Nanobody variants against a ProQ/FinO family protein

The target was a ProQ/FinO family protein from Morganellaceae.

Target sequence: MAKHWTIFNEPEAKPLMIGIKEVMIAEVKDKGLDIPESHIKQGLRSYISRKTYLKALTLGGNRFDMNGRPKGEITPQQQALAKQMLVEWAKKIAM

Starting nanobody, numbered sequentially: QLQLVESGGGLVQPGGSLRLSCEASGFTDSLDNVGWYRQAPGKQRELVAFIAFGGIAVYADSVKGRFTISRDNAKNTVYLQMNSLRPEDTAIYYCATDEDDSGLFSEENAYWGKGTPVTVSS

Here is the predicted structure of the unmutated complex.
């Protein structure tokens, strides 16, 4: 999927829109791309599990579609949760 | 067919303990992120504890040191061990997970259990 959507190869992660999987599946069908739905799920799980993705959530602001267009926002609750998780991540490494 | 079923709630005296379980069925993969929420009468629903797929856990300040969230991926089950319970912990406890792979939990797109009531009273 990174070969088709270059956002996933960028050095800084961008928060993804809610509903991103369904929109990506729809584009695969519309354009006849040879990308299985299981690969979309696995790729998204990998992308959103990165520390750089968690850091991007802590900054708040926009969410983006797979083409880099703004689609929605990070809620204050999600931002606060991301900050807490980043703190716990740092504690796990320091142990 | 996607279901989350909470269990383990009940009536307990202050200082007591309860262990809540959240069992998932109908999901094709292990649960991603799972949160325990609670709602007392007349109050807004609040996050109590959250556990990521990789095991990182966070807690509300009001329950830190008393509650522990854990997961058993083989059983597709998440637990909330509640120790040193107080009357202010009285609420309906819900577990929730989302299928949206956009990152951290979205309450609007989450699958919610029906809730398990917890009452802490002498």
């Amino acid at each position: 999927m990174a070969k088709h959507w270059t956002i996933f190869n960028e050095p800084e992660a961008k928060p993804l829109m809610i509903g991103i999987k369904e929109v990506m599946i729809a584009e695969v069908k519309d354009k006849g791309l040879d990308i299985p739905e299981s690969h979309i799920k696995q790729g998204l799980r990998s992308y959103i599990s990165r520390k750089t993705y968690l850091k991007a959530l802590t900054l708040g602001g926009n969410r983006f579609d797979m083409n880099g267009r703004p689609k929605g926002e990070i809620t204050p609750q999600q931002q606060a949760l991301a900050k807490q998780m980043l703190v716990e991540w740092a504690k796990k490494i320091a142990m | 067919q996607l279901q989350l079923v909470e269990s383990g709630g009940g009536l307990v005296q202050p200082g007591g303990s309860l262990r809540l379980s959240c069992e998932a069925s109908g999901f094709t993969d292990s649960l991603d992120n799972v949160g325990w929420y609670r709602q007392a009468p007349g109050k807004q629903r609040e996050l109590v504890a959250f556990i990521a797929f990789g095991g990182i856990a966070v807690y509300a300040d009001s329950v830190k040191g008393r509650f522990t969230i854990s997961r058993d991926n083989a059983k597709n089950t998440v637990y909330l061990q509640m120790n040193s319970l107080r009357p202010e912990d009285t609420a309906i406890y819900y577990c929730a997970t989302d299928e949206d792979d956009s990152g951290l939990f979205s309450e609007e797109n989450a699958y919610w259990g029906k809730g398990t009531p917890v009452t802490v009273s002498s």

Nothing was measured in a lab: every structure and every effect came from computational prediction.

The first candidate changed valine 58 to leucine in the binder's CDR2, and predicted affinity held level. Valine had rested against the target's Gln84 and Met85, and the longer leucine also reached Leu81 and Glu88 on the same helix. Binder Ser30 gained a backbone hydrogen bond to target Arg45 as well, yet the starting design remained the current lead.

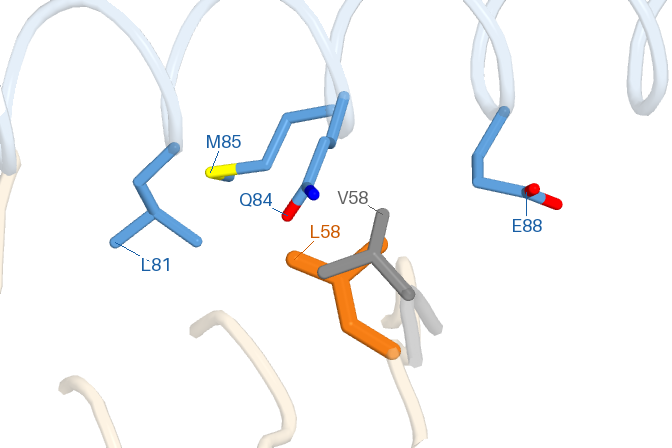
Valine 58 to leucine, with the old side chain gray, the new one orange, and target Leu81, Gln84, Met85 and Glu88 blue. Here and below, any dashes link polar atoms that lie close in one sampled model; only those that persist from model to model count as bonds in the text.

Mutating aspartate 29 to glutamate in CDR1 and aspartate 100 to glutamate in CDR3 left the ranking about the same. Glu29 turned marginal contacts with target Lys41 and Arg45 into salt bridges, while Glu100 gave up target Ile18 and only grazed Ile48. Binder Phe105 lost its backbone hydrogen bond to target Gln78, so gains and losses may have cancelled.

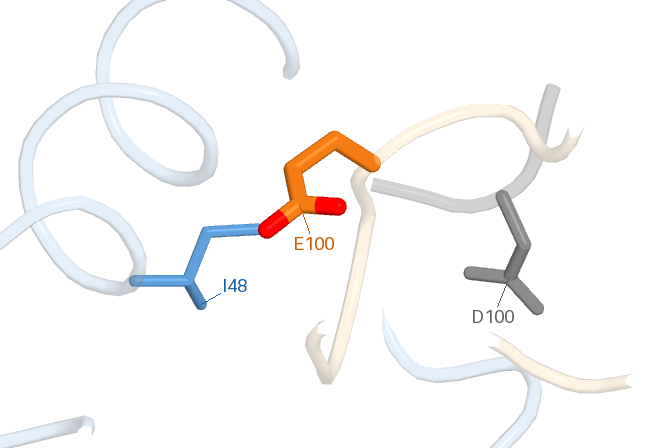
Aspartate 100 to glutamate near target Ile48, with the old binder laid onto the new pose.

Valine 58 to histidine was predicted to weaken binding. The complex could not be modelled reliably, but a polar ring plausibly suited the surface around target Met85 less well than valine had.

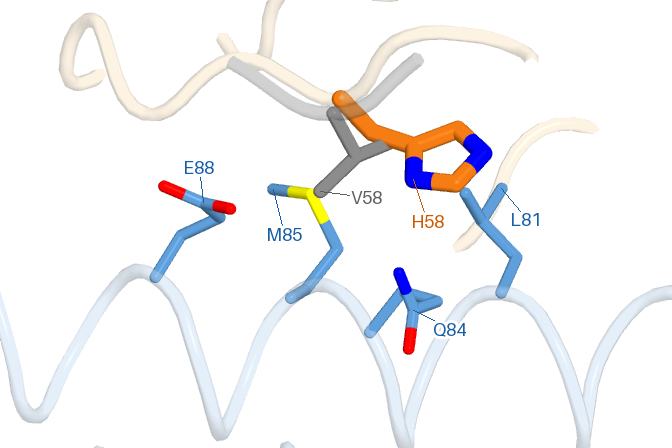
Valine 58 to histidine, with target Leu81, Gln84, Met85 and Glu88.

Isoleucine 56 to valine, in CDR2, made no clear difference in silico. Isoleucine had touched target Glu88 and Trp89, whereas the shorter valine kept only Glu88, suggesting that this contact with the tryptophan was dispensable.

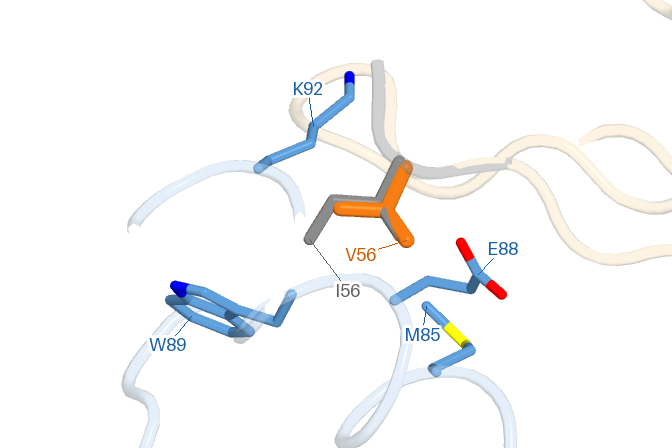
Isoleucine 56 to valine, with target Met85, Glu88, Trp89 and Lys92.

A candidate pairing valine 58 to isoleucine with asparagine 109 to serine, in CDR3, ranked alongside the current lead. Ile58 added target Glu88 to valine's contacts, and Ser109, like asparagine, only skimmed target Ile18. Elsewhere, binder Glu107 gained a hydrogen bond to target Gln77, but binder Asp100 came near the similarly charged target Glu22.

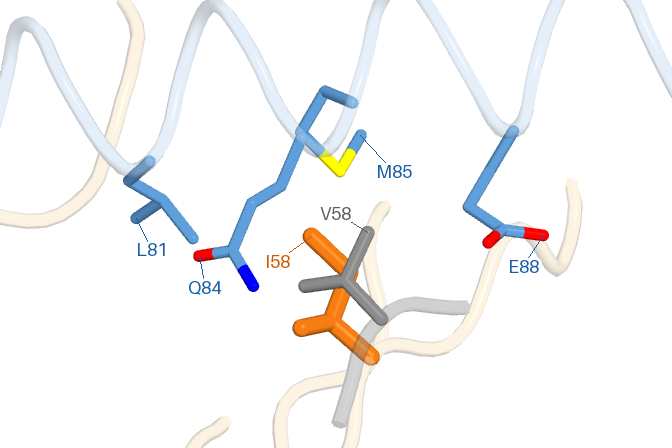
Valine 58 to isoleucine, with target Leu81, Gln84, Met85 and Glu88.

With aspartate 100 to tyrosine and glycine 103 to arginine, both in CDR3, predicted affinity hardly moved. Tyr100 traded target Ile18 for Lys41 and Arg45, hydrogen bonding to the latter. Arg103 lay against target Ile48 and Tyr53, which glycine had scarcely reached, and hydrogen bonded to the Ile48 backbone. These added contacts did not explain the flat result.

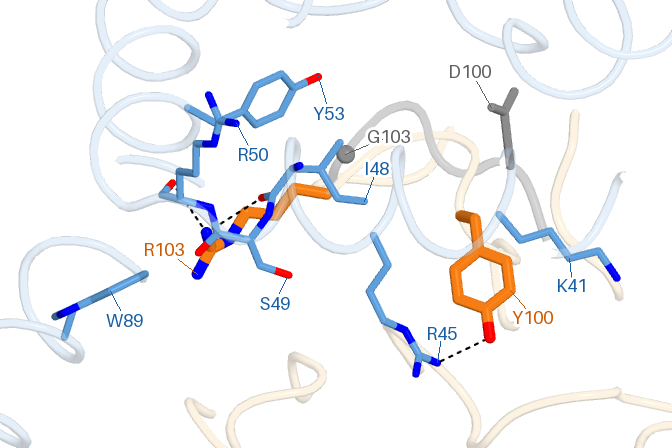
Glycine 103 to arginine and aspartate 100 to tyrosine, with target residues including Lys41, Arg45, Ile48 and Tyr53.

Another CDR3 pair, glutamate 99 to aspartate and glycine 103 to aspartate, was predicted to bind about as tightly as the current lead. Asp99 turned a faint contact with target Lys21 into a salt bridge but sat near the negative Glu22. Asp103 nestled among target Ile48, Tyr53 and Leu57, hydrogen bonding to Tyr53 and pairing with Arg63, while binder Ser102 lost its backbone bond to Tyr53. The cost of burying a charge may have helped offset the gains.

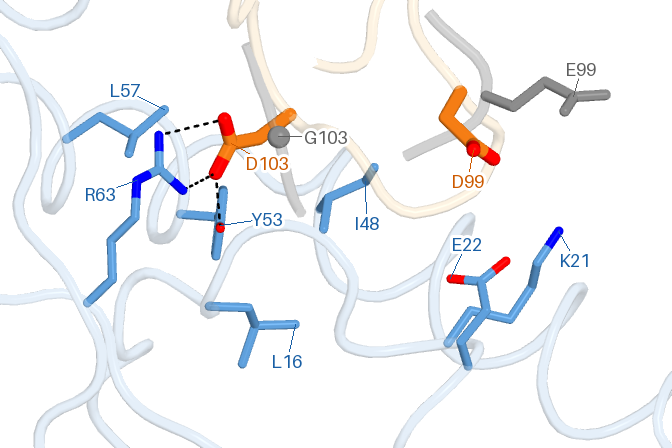
Glycine 103 to aspartate and glutamate 99 to aspartate, with target residues including Lys21, Glu22, Tyr53 and Arg63.

Leucine 104 to threonine, in CDR3, had little effect on predicted binding. Leucine had occupied a hydrophobic patch of target Leu57, Leu81, Ala82 and Met85. The smaller, polar threonine kept Leu57, touched Gln78 and hydrogen bonded to Arg63, perhaps compensating for the lost packing and for the loss of binder Phe105's backbone bond to target Gln78.

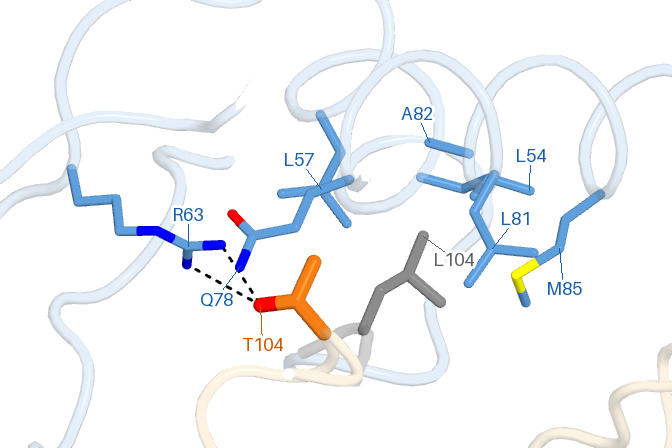
Leucine 104 to threonine, with target residues including Leu57, Arg63, Gln78, Leu81 and Met85.

The ranking stayed level after alanine 57 to histidine in CDR2. Both residues merely brushed target Glu88, so this side chain probably lay outside the main interface.

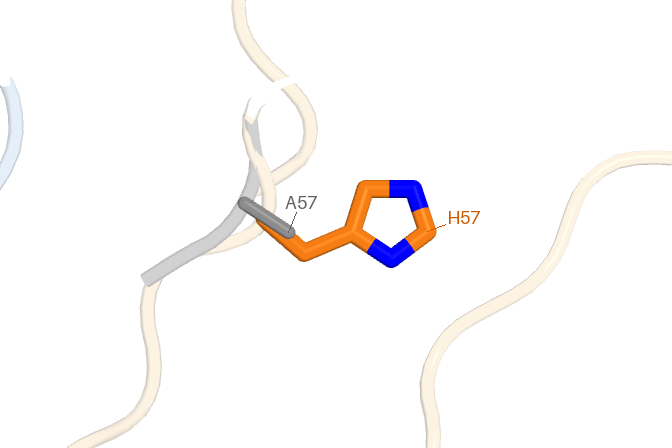
Alanine 57 to histidine, with no target residue close enough to be drawn.

With valine 58 to glutamine, predicted affinity fell. No trustworthy arrangement of the complex emerged, though a flexible, polar amide was presumably a poor substitute for valine's compact hydrocarbon against target Gln84 and Met85.

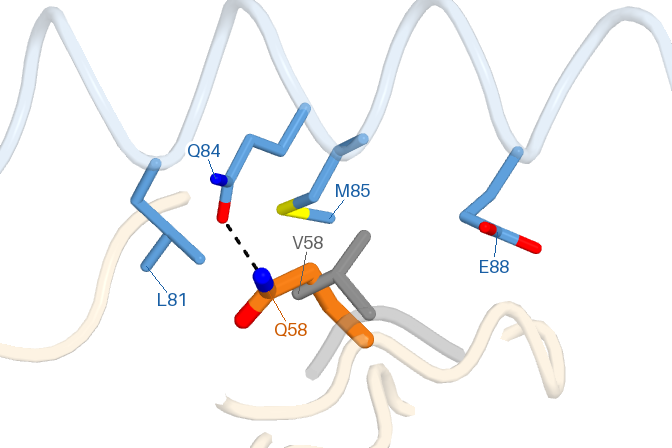
Valine 58 to glutamine, with target Leu81, Gln84, Met85 and Glu88.

Valine 58 to isoleucine, now on its own, matched the current lead in silico. Isoleucine retained target Gln84 and Met85 and added Leu81. As with leucine, extra aliphatic bulk was accommodated without evident benefit.

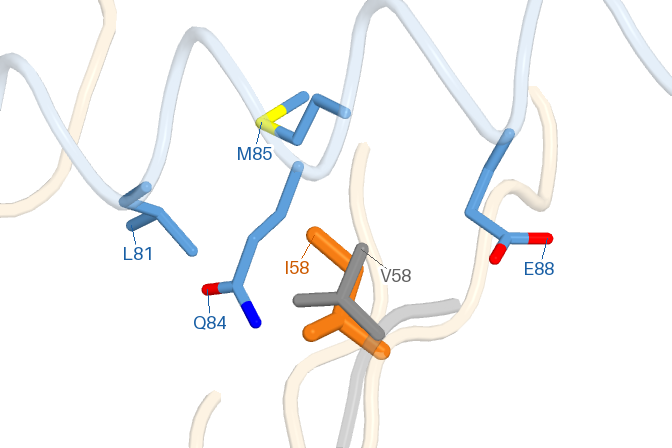
Valine 58 to isoleucine as a single mutation, with target Leu81, Gln84, Met85 and Glu88.

The candidate carrying valine 58 to glutamate ranked lower. Its placement was too uncertain to read contacts from, but in valine's place a carboxylate would have faced the target's hydrophobic Met85 and negative Glu88. Since histidine and glutamine also ranked lower, lost aliphatic character seemed a likelier common cause than charge.

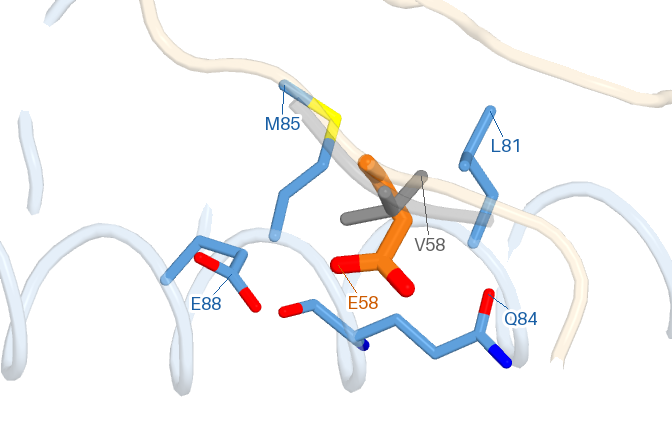
Valine 58 to glutamate, with target Leu81, Gln84, Met85 and Glu88.

Together, aspartate 29 to tyrosine and asparagine 109 to tyrosine were predicted to strengthen binding. The old residues had hardly met the target, whereas Tyr29 leaned on its Lys41 and Tyr109 on its Ile18. Aromatic rings can cover both a lysine's hydrocarbon stem and a branched aliphatic side chain, which may explain the gain. Binder Ala52 and Val58 also picked up target Met85 and Glu88, respectively. Neither mutation could be credited alone, and both were carried forward in the current lead.

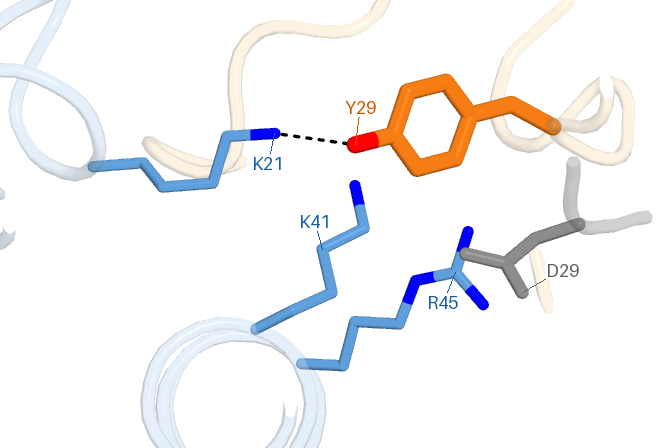
Aspartate 29 to tyrosine, with target Lys21, Lys41 and Arg45.

Glycine 55 to alanine, in CDR2, ranked about even with this new lead. Either residue made only glancing contact with target Lys92. Binder Phe53 settled against target Ser49, Leu54 and Met85 to no apparent advantage, and the mutation was not kept.

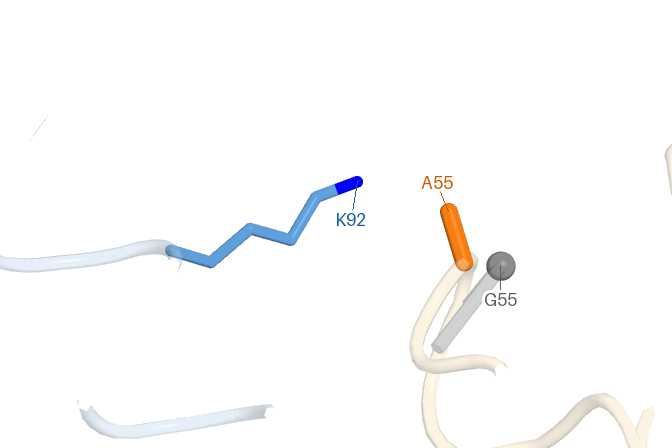
Glycine 55 to alanine, with target Lys92.

Combining glutamate 99 to aspartate with tyrosine 109 to asparagine left predicted affinity essentially unchanged. Position 99 stayed at the fringe near target Lys41, and the restored Asn109 now sat against target Ile18 as tyrosine had. This hinted that Tyr29 mattered more in the earlier pair, although the accompanying mutation prevented a clean test. The current lead retained Glu99 and Tyr109.

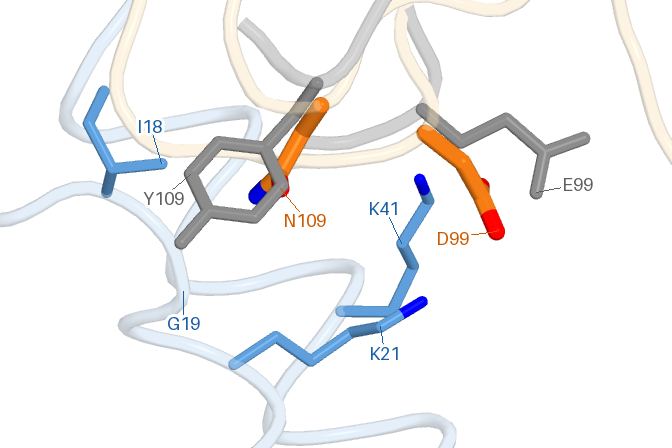
Glutamate 99 to aspartate and tyrosine 109 to asparagine, with target Ile18, Gly19, Lys21 and Lys41.

Glycine 54 to tyrosine, in CDR2, outperformed the current lead in silico by a wide margin. Glycine had only just reached target Lys92, while tyrosine lay against Ser49, Met85 and Trp89, probably filling vacant space with a ring well suited to methionine and tryptophan. Binder Phe53 also gained contact with target Ile48 and Ser49, and binder Tyr59 formed a backbone hydrogen bond to target Gln84. This candidate became the current lead.

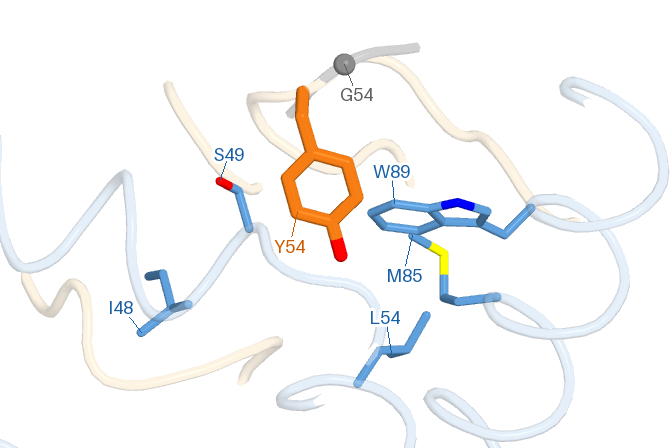
Glycine 54 to tyrosine, with target Ile48, Ser49, Leu54, Met85 and Trp89.

After phenylalanine 105 to leucine in CDR3, the nanobody was predicted to bind more tightly, and the mutation was kept. The backbone hydrogen bond to target Gln78 gave way to a slight touch, while binder Asp101 gained contact with target Lys41. The loop may have settled differently, but the contacts did not clearly account for the gain.

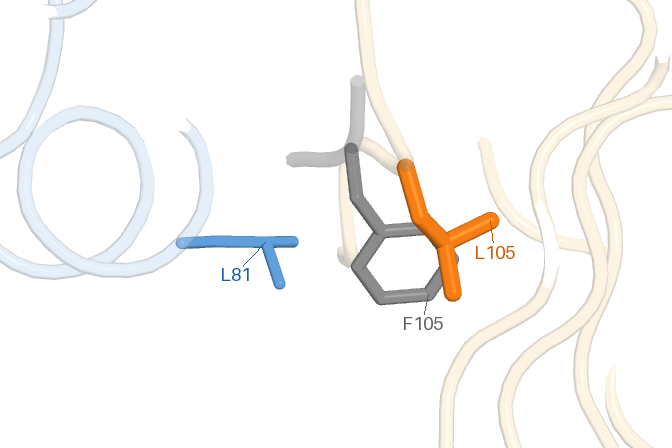
Phenylalanine 105 to leucine, with target Leu81.

The best design overall thus combined aspartate 29 to tyrosine, glycine 54 to tyrosine, phenylalanine 105 to leucine and asparagine 109 to tyrosine. It ranked far higher than the start, and its interface was predicted with moderate confidence.

Final sequence: QLQLVESGGGLVQPGGSLRLSCEASGFTYSLDNVGWYRQAPGKQRELVAFIAFYGIAVYADSVKGRFTISRDNAKNTVYLQMNSLRPEDTAIYYCATDEDDSGLLSEEYAYWGKGTPVTVSS

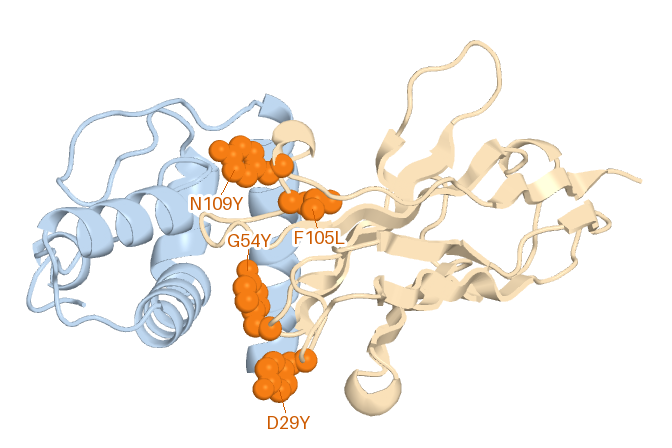
The whole final complex, with the target pale blue, the binder pale orange, and side chains that differ from the start as orange spheres.

The predictions favored a binder that covered the target's Leu81, Met85 and Trp89 with aromatic and aliphatic side chains. The binder's Phe50, Tyr54, Ile56 and Val58 in CDR2 and Leu104 in CDR3 supplied most of that cover, and tyrosine at 54 gave the clearest single gain. Position 58 needed an aliphatic residue: valine, leucine and isoleucine served about equally, while histidine, glutamine and glutamate were the ones to avoid. Position 56 tolerated valine, and 104 tolerated threonine.

Around that core, the modelled binder paired Asp32 with target Lys41 and Arg45, Asp101 with target Lys41, and the Ser102 backbone with target Tyr53 and Arg63. The predictions preferred leucine to phenylalanine at binder position 105, and favored tyrosines at 29 and 109 as a pair, though Tyr109 appeared replaceable. They gave no advantage to candidates with extra salt bridges at 29, 99 or 103, or to larger residues at 55 and 57 that still scarcely reached the target.